# Fitting a Helical Minibinder to a YbhB/YbcL Family Protein

A site built mostly from loops, with charged and nonpolar groups side by side, poses a difficult chemical problem. A binder must cover exposed prolines and aromatic rings while accommodating the aspartates and arginines around them, whose charges are costly to remove from water. The target here, a bacterial YbhB/YbcL family Raf kinase inhibitor-like protein, presents such a surface.

Target sequence: MKLASSVLEENDFIPAKYTCDGADISPALSWDEPPPGTESFALIVDDPDAPRRTFVHWVLYDIPATVRQLSEQIATVKTLSNGGVQGKNDFGNLGYGGPCPPSGTHRYFFKLYALDKKLGLQPGATKNQLEAAMEGHILATAELVGRYQRQR

Starting minibinder, 86 residues long: DINLTEEEKKNLRIIEMLFRRQAPKVKYLLSVIKKYGTEDVIEDLGTLFYDFMSRLSEKVAKGQIKQAEQELSNFLDYASDFVLSN

Predicted structure:
């Protein structure tokens, strides 16, 4: 299982469009065939280069097993039209919040999880709550890393 | 640079105003920190604030004042919940 983006290459800079310096919208993502027995996907986007602790930019779960892509500009709502459910990022909002590193170049990890069940968590779950619910249910992982440095 | 432009000074005054409009939530957050905050939780909250302020400053600089106000309100609630949950 591989995670890709039409707008982002591995270890390359994230276009400003998808950051606080631009439109602050989610980038388009796509992935290939998951393992047999996949019942849902989860996505976590986070920044381990933030001072002291990892900063969480996107928490998404219960993406249906038939889904292979997310369009850009996923709405910051509780439940997506495809049935996926959004958690809370470290800005305190649902859905995607773009890179906005106060200083330096940070790495942003887009992590996709293929799961053997739907988790059934309520909207607004944190990364920690999602990770606890995924324990023992992960069939595969995929990762895409982008970098960003403020343009100002 | 230690010298702020007139635009930067204006933006700082707007940010100060937004925090003053959220004074009840700020007061609540401070009370929660005083009662429940540990050193590690307070330090972690400080790093969350540092990243959030970068985002808030950018929204104010773009003139997105209504959105900035809503996001500040959301973050202050999140910060209080962060302390209470840890």
């Amino acid at each position: 299982m591989k995670l890709a983006s039409s707008v982002l290459e591995e270890n390359d800079f994230i276009p400003a469009k998808y950051t606080c310096d631009g439109a602050d919208i989610s980038p388009a993502l796509s992935w290939d065939e998951p393992p047999p027995g996949t019942e849902s996907f989860a996505l976590i986007v986070d920044d381990p280069d933030a001072p002291r602790r990892t900063f969480v930019h996107w928490v998404l779960y219960d993406i249906p097993a038939t889904v292979r892509q997310l369009s850009e500009q996923i709405a910051t709502v509780k439940t997506l039209s495809n049935g996926g459910v959004q958690g809370k990022n470290d800005f305190g909002n649902l859905g995607y919040g773009g890179p906005c590193p106060p200083s330096g170049t940070h790495r942003y990890f887009f992590k996709l999880y293929a799961l053997d069940k739907k988790l059934g968590l309520q909207p607004g779950a944190t990364k920690n709550q999602l990770e606890a619910a995924m324990e023992g249910h992960i069939l595969a992982t995929a990762e895409l890393v982008g970098r960003y440095q403020r343009q100002r | 640079d230690i010298n702020l432009t007139e635009e930067e000074k204006k933006n700082l005054r707007i940010i100060e105003m937004l925090f003053r409009r959220q004074a009840p939530k700020v007061k609540y957050l401070l009370s929660v920190i005083k009662k429940y905050g540990t050193e590690d939780v307070i330090e972690d909250l400080g790093t969350l604030f540092y990243d959030f302020m970068s985002r808030l400053s950018e929204k104010v600089a773009k003139g997105q004042i209504k959105q900035a106000e809503q996001e500040l309100s959301n973050f202050l609630d999140y910060a209080s919940d962060f302390v209470l949950s840890n």

Every structure and every effect on binding described here comes from computational prediction, not from measurement. The binder meets the target with its second and third helices. Each candidate carries one mutation and is compared with the reference, the best design so far.

## 1. Glu43→Ser

The Glu43→Ser mutation is predicted to be neutral. Binder Glu43, in helix 2, lies against target Arg52 and forms a salt bridge with it. Serine keeps the contact without the charge pairing, which suggests that this salt bridge is dispensable. The starting design remains the reference.

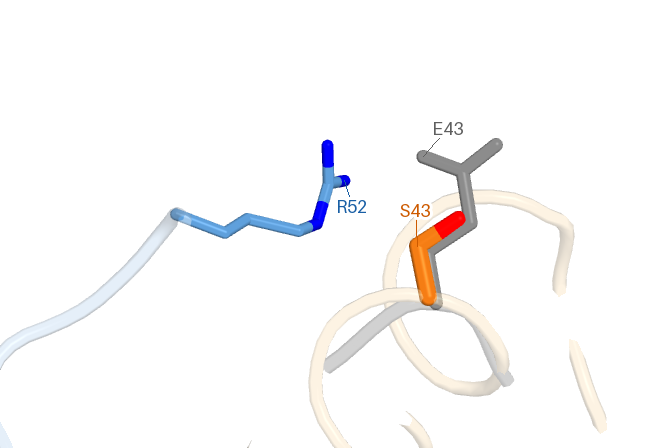
Glu43→Ser beside target Arg52, with the old side chain in gray, the new one in orange and the target in blue. The close-ups each come from a single predicted structure, whose polar contacts are dashed; the text goes by what most predictions agree on, which may be fewer bonds.

## 2. Arg55→Phe

With Arg55→Phe, the candidate is predicted to bind far worse. The helix 2 arginine pairs with target Asp24 and rests against target Phe91. Phenylalanine might suit the aromatic neighbor, but it cannot balance a carboxylate. The candidate cannot be placed reliably on the target, so this explanation is an inference. The binder keeps Arg55.

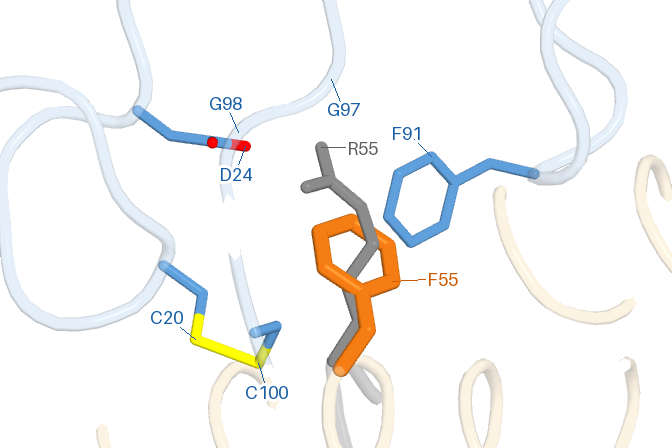
Arg55→Phe with target Cys20, Asp24, Phe91, Gly97, Gly98 and Cys100.

## 3. Lys62→Ile

Lys62→Ile gives a poorer predicted binder and is set aside. From helix 2, the lysine donates hydrogen bonds to the backbone of target Cys20 and Gly22. Isoleucine makes no lasting contact, probably because its side chain is shorter and has no donor.

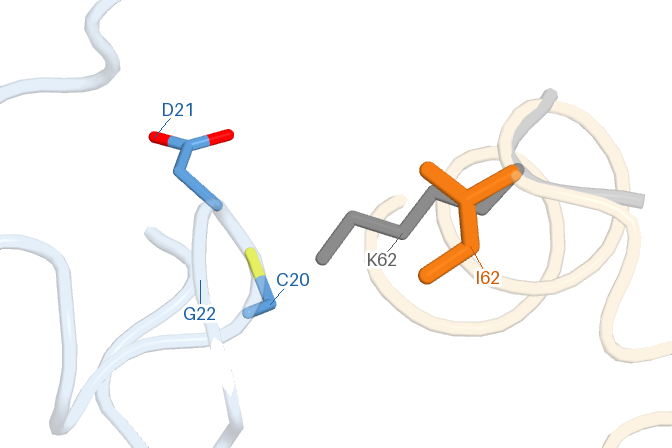
Lys62→Ile near target Cys20, Asp21 and Gly22.

## 4. Phe52→Ile

After Phe52→Ile, predicted binding is much weaker. Binder Phe52, in helix 2, only grazes target Phe91, yet its replacement leaves no dependable model of the complex. So slight a contact does not explain the loss. The ring may instead support the binder's own fold, and it is retained.

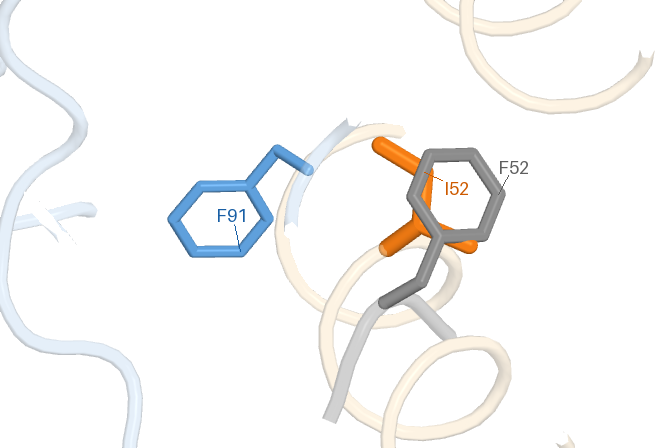
Phe52→Ile beside target Phe91.

## 5. Tyr78→Thr

Tyr78→Thr is predicted to be strongly deleterious. This helix 3 tyrosine lies across target Lys88, Asp90 and Gly92 and hydrogen-bonds to that aspartate. With threonine, the bound arrangement becomes uncertain. Threonine also has a hydroxyl, but it probably lacks the reach and breadth to cover this loop. Tyrosine stays.

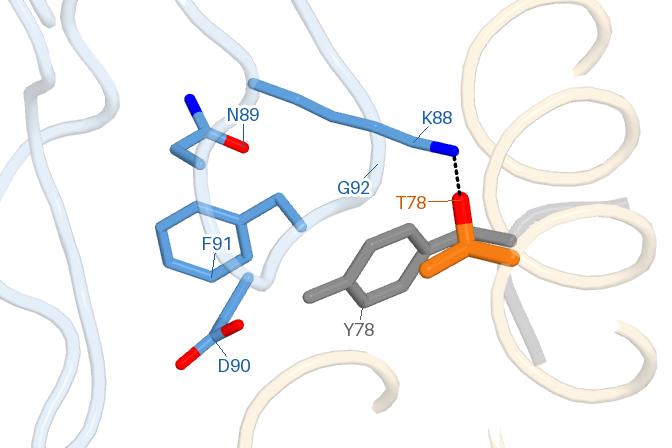
Tyr78→Thr with the target loop from Lys88 to Gly92.

## 6. Glu58→Met

The Glu58→Met candidate is a better predicted binder. In helix 2, the glutamate contacts target Cys20 and forms salt bridges with target Arg150 and Arg152, but it also sits near the negative charge of target Asp21. Methionine only brushes target Cys20, Asp21 and Arg150, while elsewhere binder Phe82 gains contact with target Arg53.

Relief of charge repulsion plausibly outweighs the lost salt bridges: a charged residue has to be judged against all its neighbors. This candidate becomes the reference.

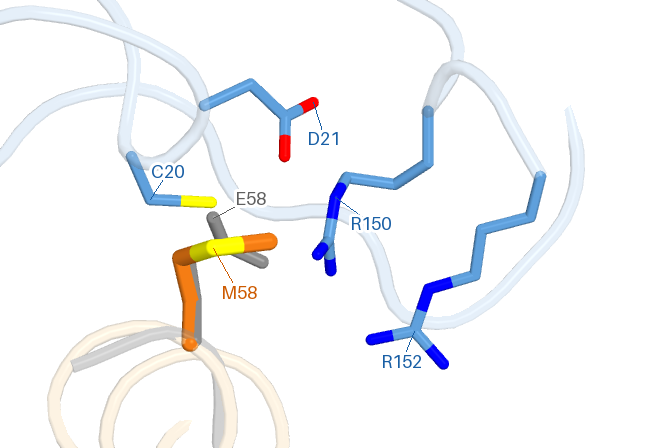
Glu58→Met among target Cys20, Asp21, Arg150 and Arg152.

## 7. Asp40→Gln

Predicted binding is weaker with Asp40→Gln. In the current reference, this helix 2 aspartate touches target Arg52 only lightly, and glutamine has no persistent partner. Binder Thr47 also loses contact with target Arg52 but gains a hydrogen bond to the backbone of target Pro51. These mixed changes offer no clear explanation. The mutation is dropped.

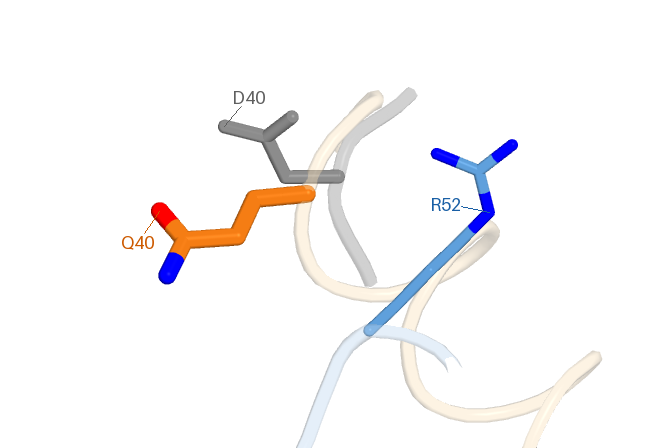
Asp40→Gln near target Arg52.

## 8. Tyr50→Leu

Tyr50→Leu is predicted to be beneficial. The helix 2 tyrosine rests on target Pro102, which leucine scarcely reaches, while binder Leu48 gains contact with target Arg53. Removing the bulky ring may let the helix settle more favorably, so the benefit need not come from leucine's own contact. Leu50 joins Met58 in the reference.

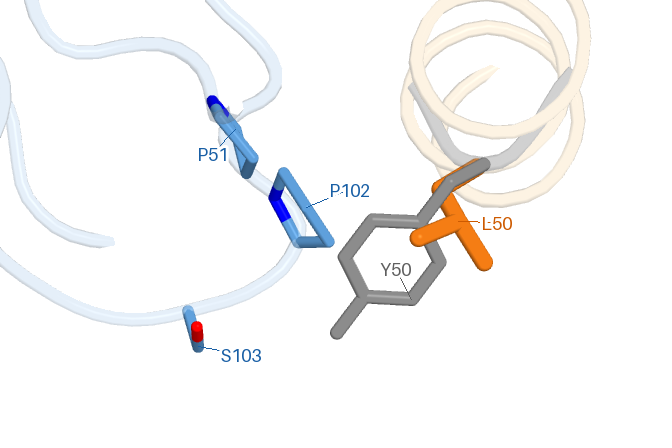
Tyr50→Leu with target Pro51, Pro102 and Ser103.

## 9. Asp44→Leu

Asp44→Leu produces a far poorer predicted binder and is discarded. The aspartate, in helix 2, forms a salt bridge with target Arg52 and lies against target Arg53. Leucine touches both arginines but cannot offset their charge. Binder Asp40 also loses the salt bridge and backbone hydrogen bond that it makes with target Arg52 in this reference, suggesting disruption of a wider polar network.

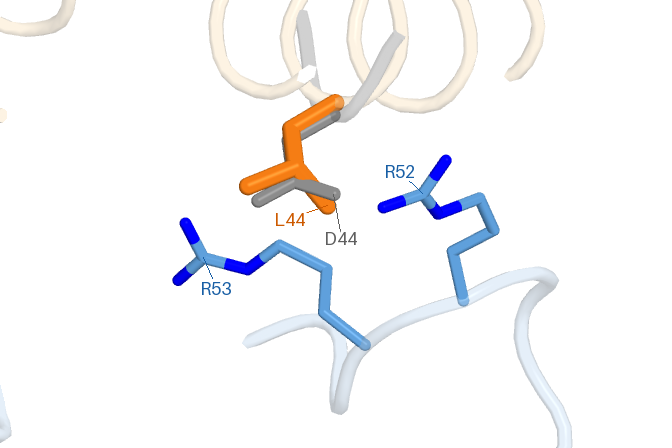
Asp44→Leu beside target Arg52 and Arg53.

## 10. Phe82→Leu

The Phe82→Leu candidate is predicted to bind about as well as the reference. The helix 3 ring has only marginal contact with target Arg53, and leucine has none that persists. Binder Thr47 meanwhile shifts from target Arg52 to Arg53. Binder position 82 appears peripheral, and the reference is unchanged.

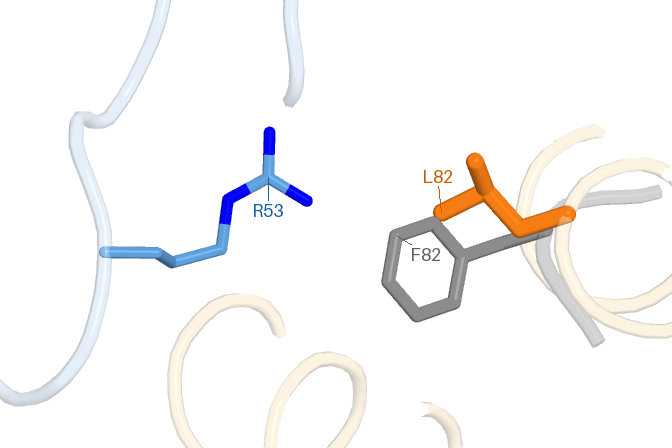
Phe82→Leu near target Arg53.

## 11. Thr47→Trp

With Thr47→Trp, predicted binding is far weaker. The helix 2 threonine fits against target Pro51 and Arg52 and hydrogen-bonds to the proline's backbone. Tryptophan keeps the packing but loses that bond, and binder Asp40 loses its backbone hydrogen bond to target Arg52.

A new salt bridge from binder Asp44 to target Arg53 does not compensate, nor does contact between binder Met58 and target Cys20. The large indole probably fits poorly where a small polar group sits, and threonine is kept.

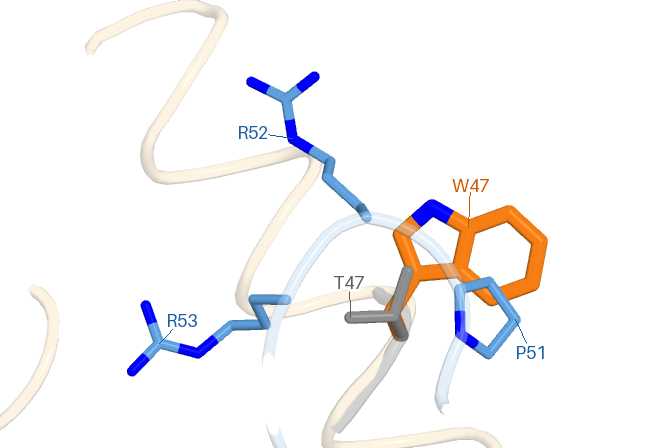
Thr47→Trp with target Pro51, Arg52 and Arg53.

## 12. Asp44→Tyr

Asp44→Tyr is predicted to be highly deleterious. Tyrosine preserves contact with target Arg53 but gives up the salt bridge to target Arg52, and binder Asp40 again loses its polar links to that arginine. Aliphatic and aromatic replacements thus fare alike, pointing to a need for aspartate's charge, its small size, or both. The binder retains Asp44.

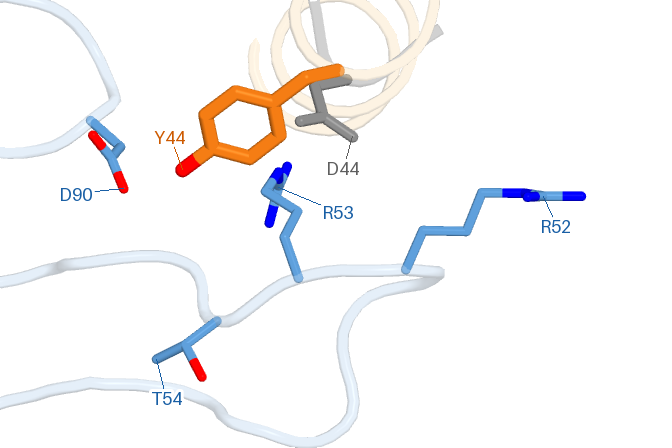
Asp44→Tyr among target Arg52, Arg53, Thr54 and Asp90.

## 13. Asp51→Phe

The candidate carrying Asp51→Phe is predicted to bind better. Binder Asp51, in helix 2, touches target Phe55 but lies close to the like charge of target Asp47. The new ring nestles among target Ala50, Pro51, Phe55, Pro102 and His106. Binder Leu50 and Ser54 also settle against target Pro102, and binder Met58 against target Cys20, although binder Thr47 loses contact with target Arg52.

Phenylalanine probably helps both by removing repulsion and by filling a largely nonpolar patch. Phe51 is carried into the reference alongside Leu50 and Met58.

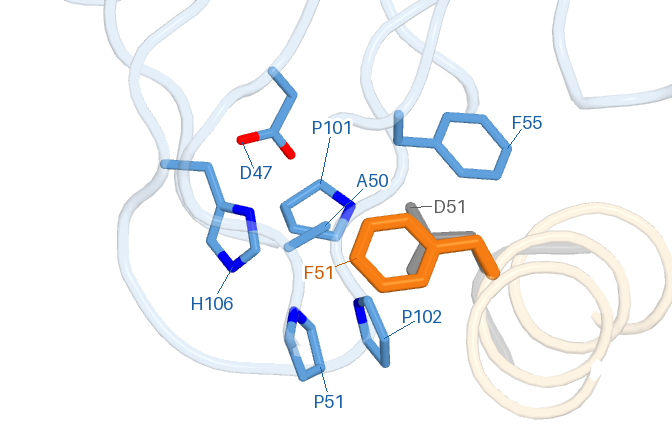
Asp51→Phe with target Asp47, Ala50, Pro51, Phe55, Pro101, Pro102 and His106.

## 14. Asp40→Asn

Predicted binding is essentially unchanged by Asp40→Asn, so the reference stands. The aspartate's salt bridge to target Arg52 gives way to a glancing contact. Charge therefore seems unnecessary here. The earlier loss with glutamine may reflect its extra length, although that comparison involves a different reference.

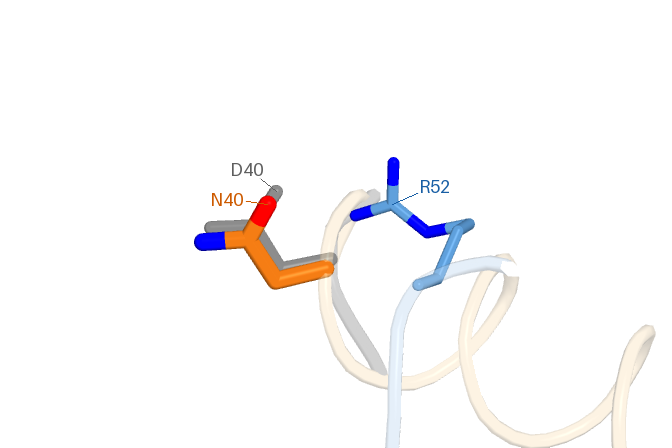
Asp40→Asn beside target Arg52.

## 15. Glu43→Tyr

Glu43→Tyr is predicted to be neutral and is not adopted. Like serine, tyrosine maintains contact with target Arg52 while giving up the salt bridge. Binder position 43 appears tolerant of both small and large uncharged side chains.

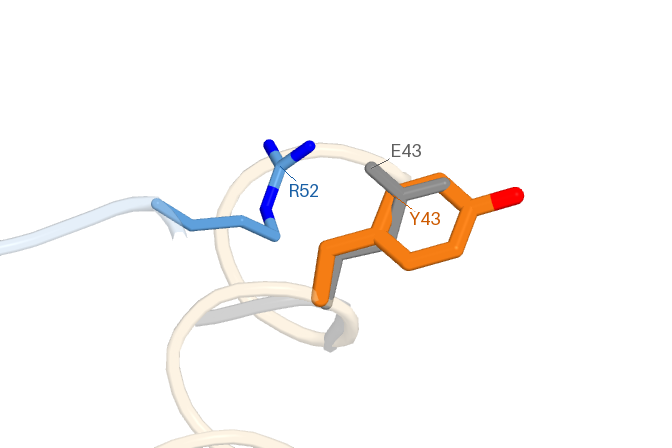
Glu43→Tyr next to target Arg52.

## 16. Leu50→Asp

Leu50→Asp yields a comparable predicted binder. Leucine now sits against target Pro102, whereas aspartate only skims it. This tolerance supports the idea that the earlier gain comes from removing tyrosine more than from adding leucine. The reference keeps Leu50.

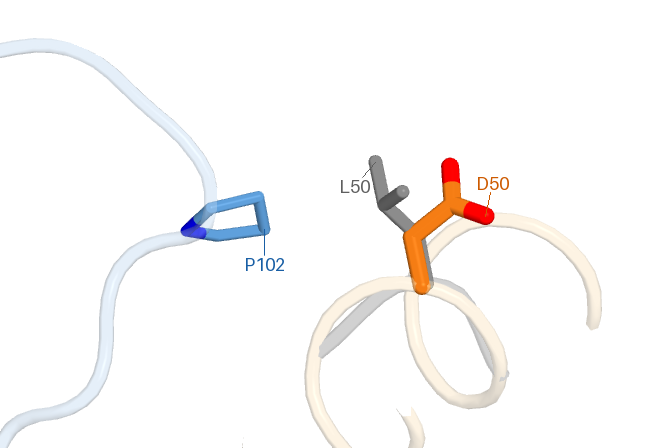
Leu50→Asp near target Pro102.

## 17. Ser54→Glu

With Ser54→Glu, predicted binding stays about the same. The helix 2 serine touches target Pro102 and hydrogen-bonds to target Arg150 and the backbone of target Cys100. Glutamate contacts the same residues but replaces the hydrogen bonds with salt bridges to target Arg150 and Arg152. The exchange appears roughly even, and serine stays.

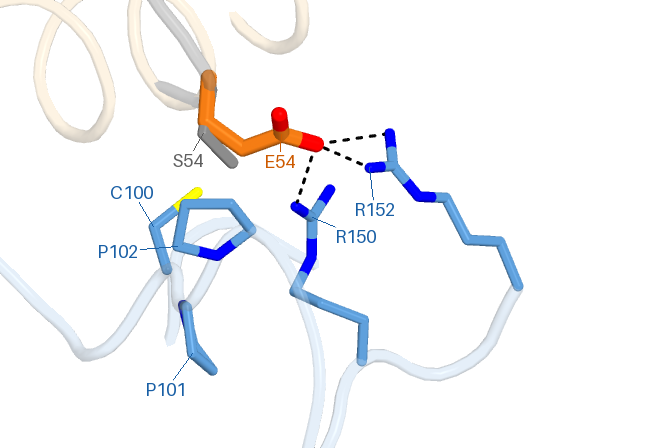
Ser54→Glu with target Cys100, Pro101, Pro102, Arg150 and Arg152.

## The resulting design

The best design carries Tyr50→Leu/Asp51→Phe/Glu58→Met. It is a far better predicted binder than the starting design, and its interface is modelled with confidence.

Final sequence: DINLTEEEKKNLRIIEMLFRRQAPKVKYLLSVIKKYGTEDVIEDLGTLFLFFMSRLSMKVAKGQIKQAEQELSNFLDYASDFVLSN

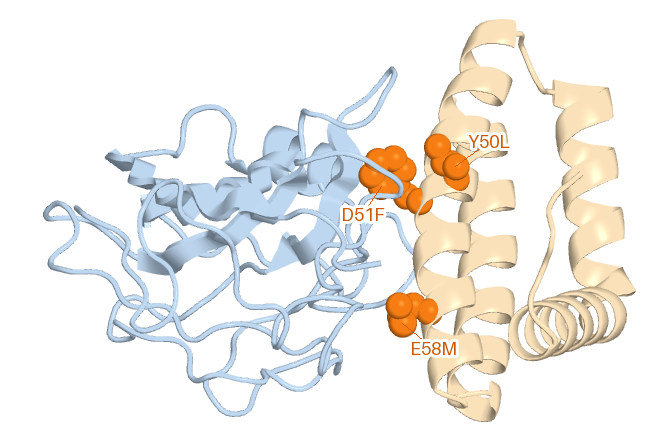
The final complex, with the target in pale blue, the binder in pale orange and the side chains that differ from the start as orange spheres.

## What this target wants from a binder

The predictions favor an aromatic ring at binder position 51, facing the target's prolines and Phe55, and an uncharged side chain such as methionine at binder position 58. Around these, they favor specific polar partners on the binder: Asp44 for target Arg52, a small hydrogen-bonding Thr47 for target Pro51, Arg55 for target Asp24, Lys62 for the target backbone at Cys20 and Gly22, and Tyr78 for the loop around target Asp90. Binder Phe52 is also favored, possibly for structural support.

Binder positions 43, 54 and 82 tolerate the replacements tried. Position 40 accepts aspartate or asparagine but fares worse with glutamine, while position 50 prefers leucine to tyrosine and also accepts aspartate. The predictions argue against placing carboxylates near target Asp21 or Asp47, putting bulky residues at binder positions 44 and 47, and trading away the long polar side chains at binder positions 55, 62 and 78.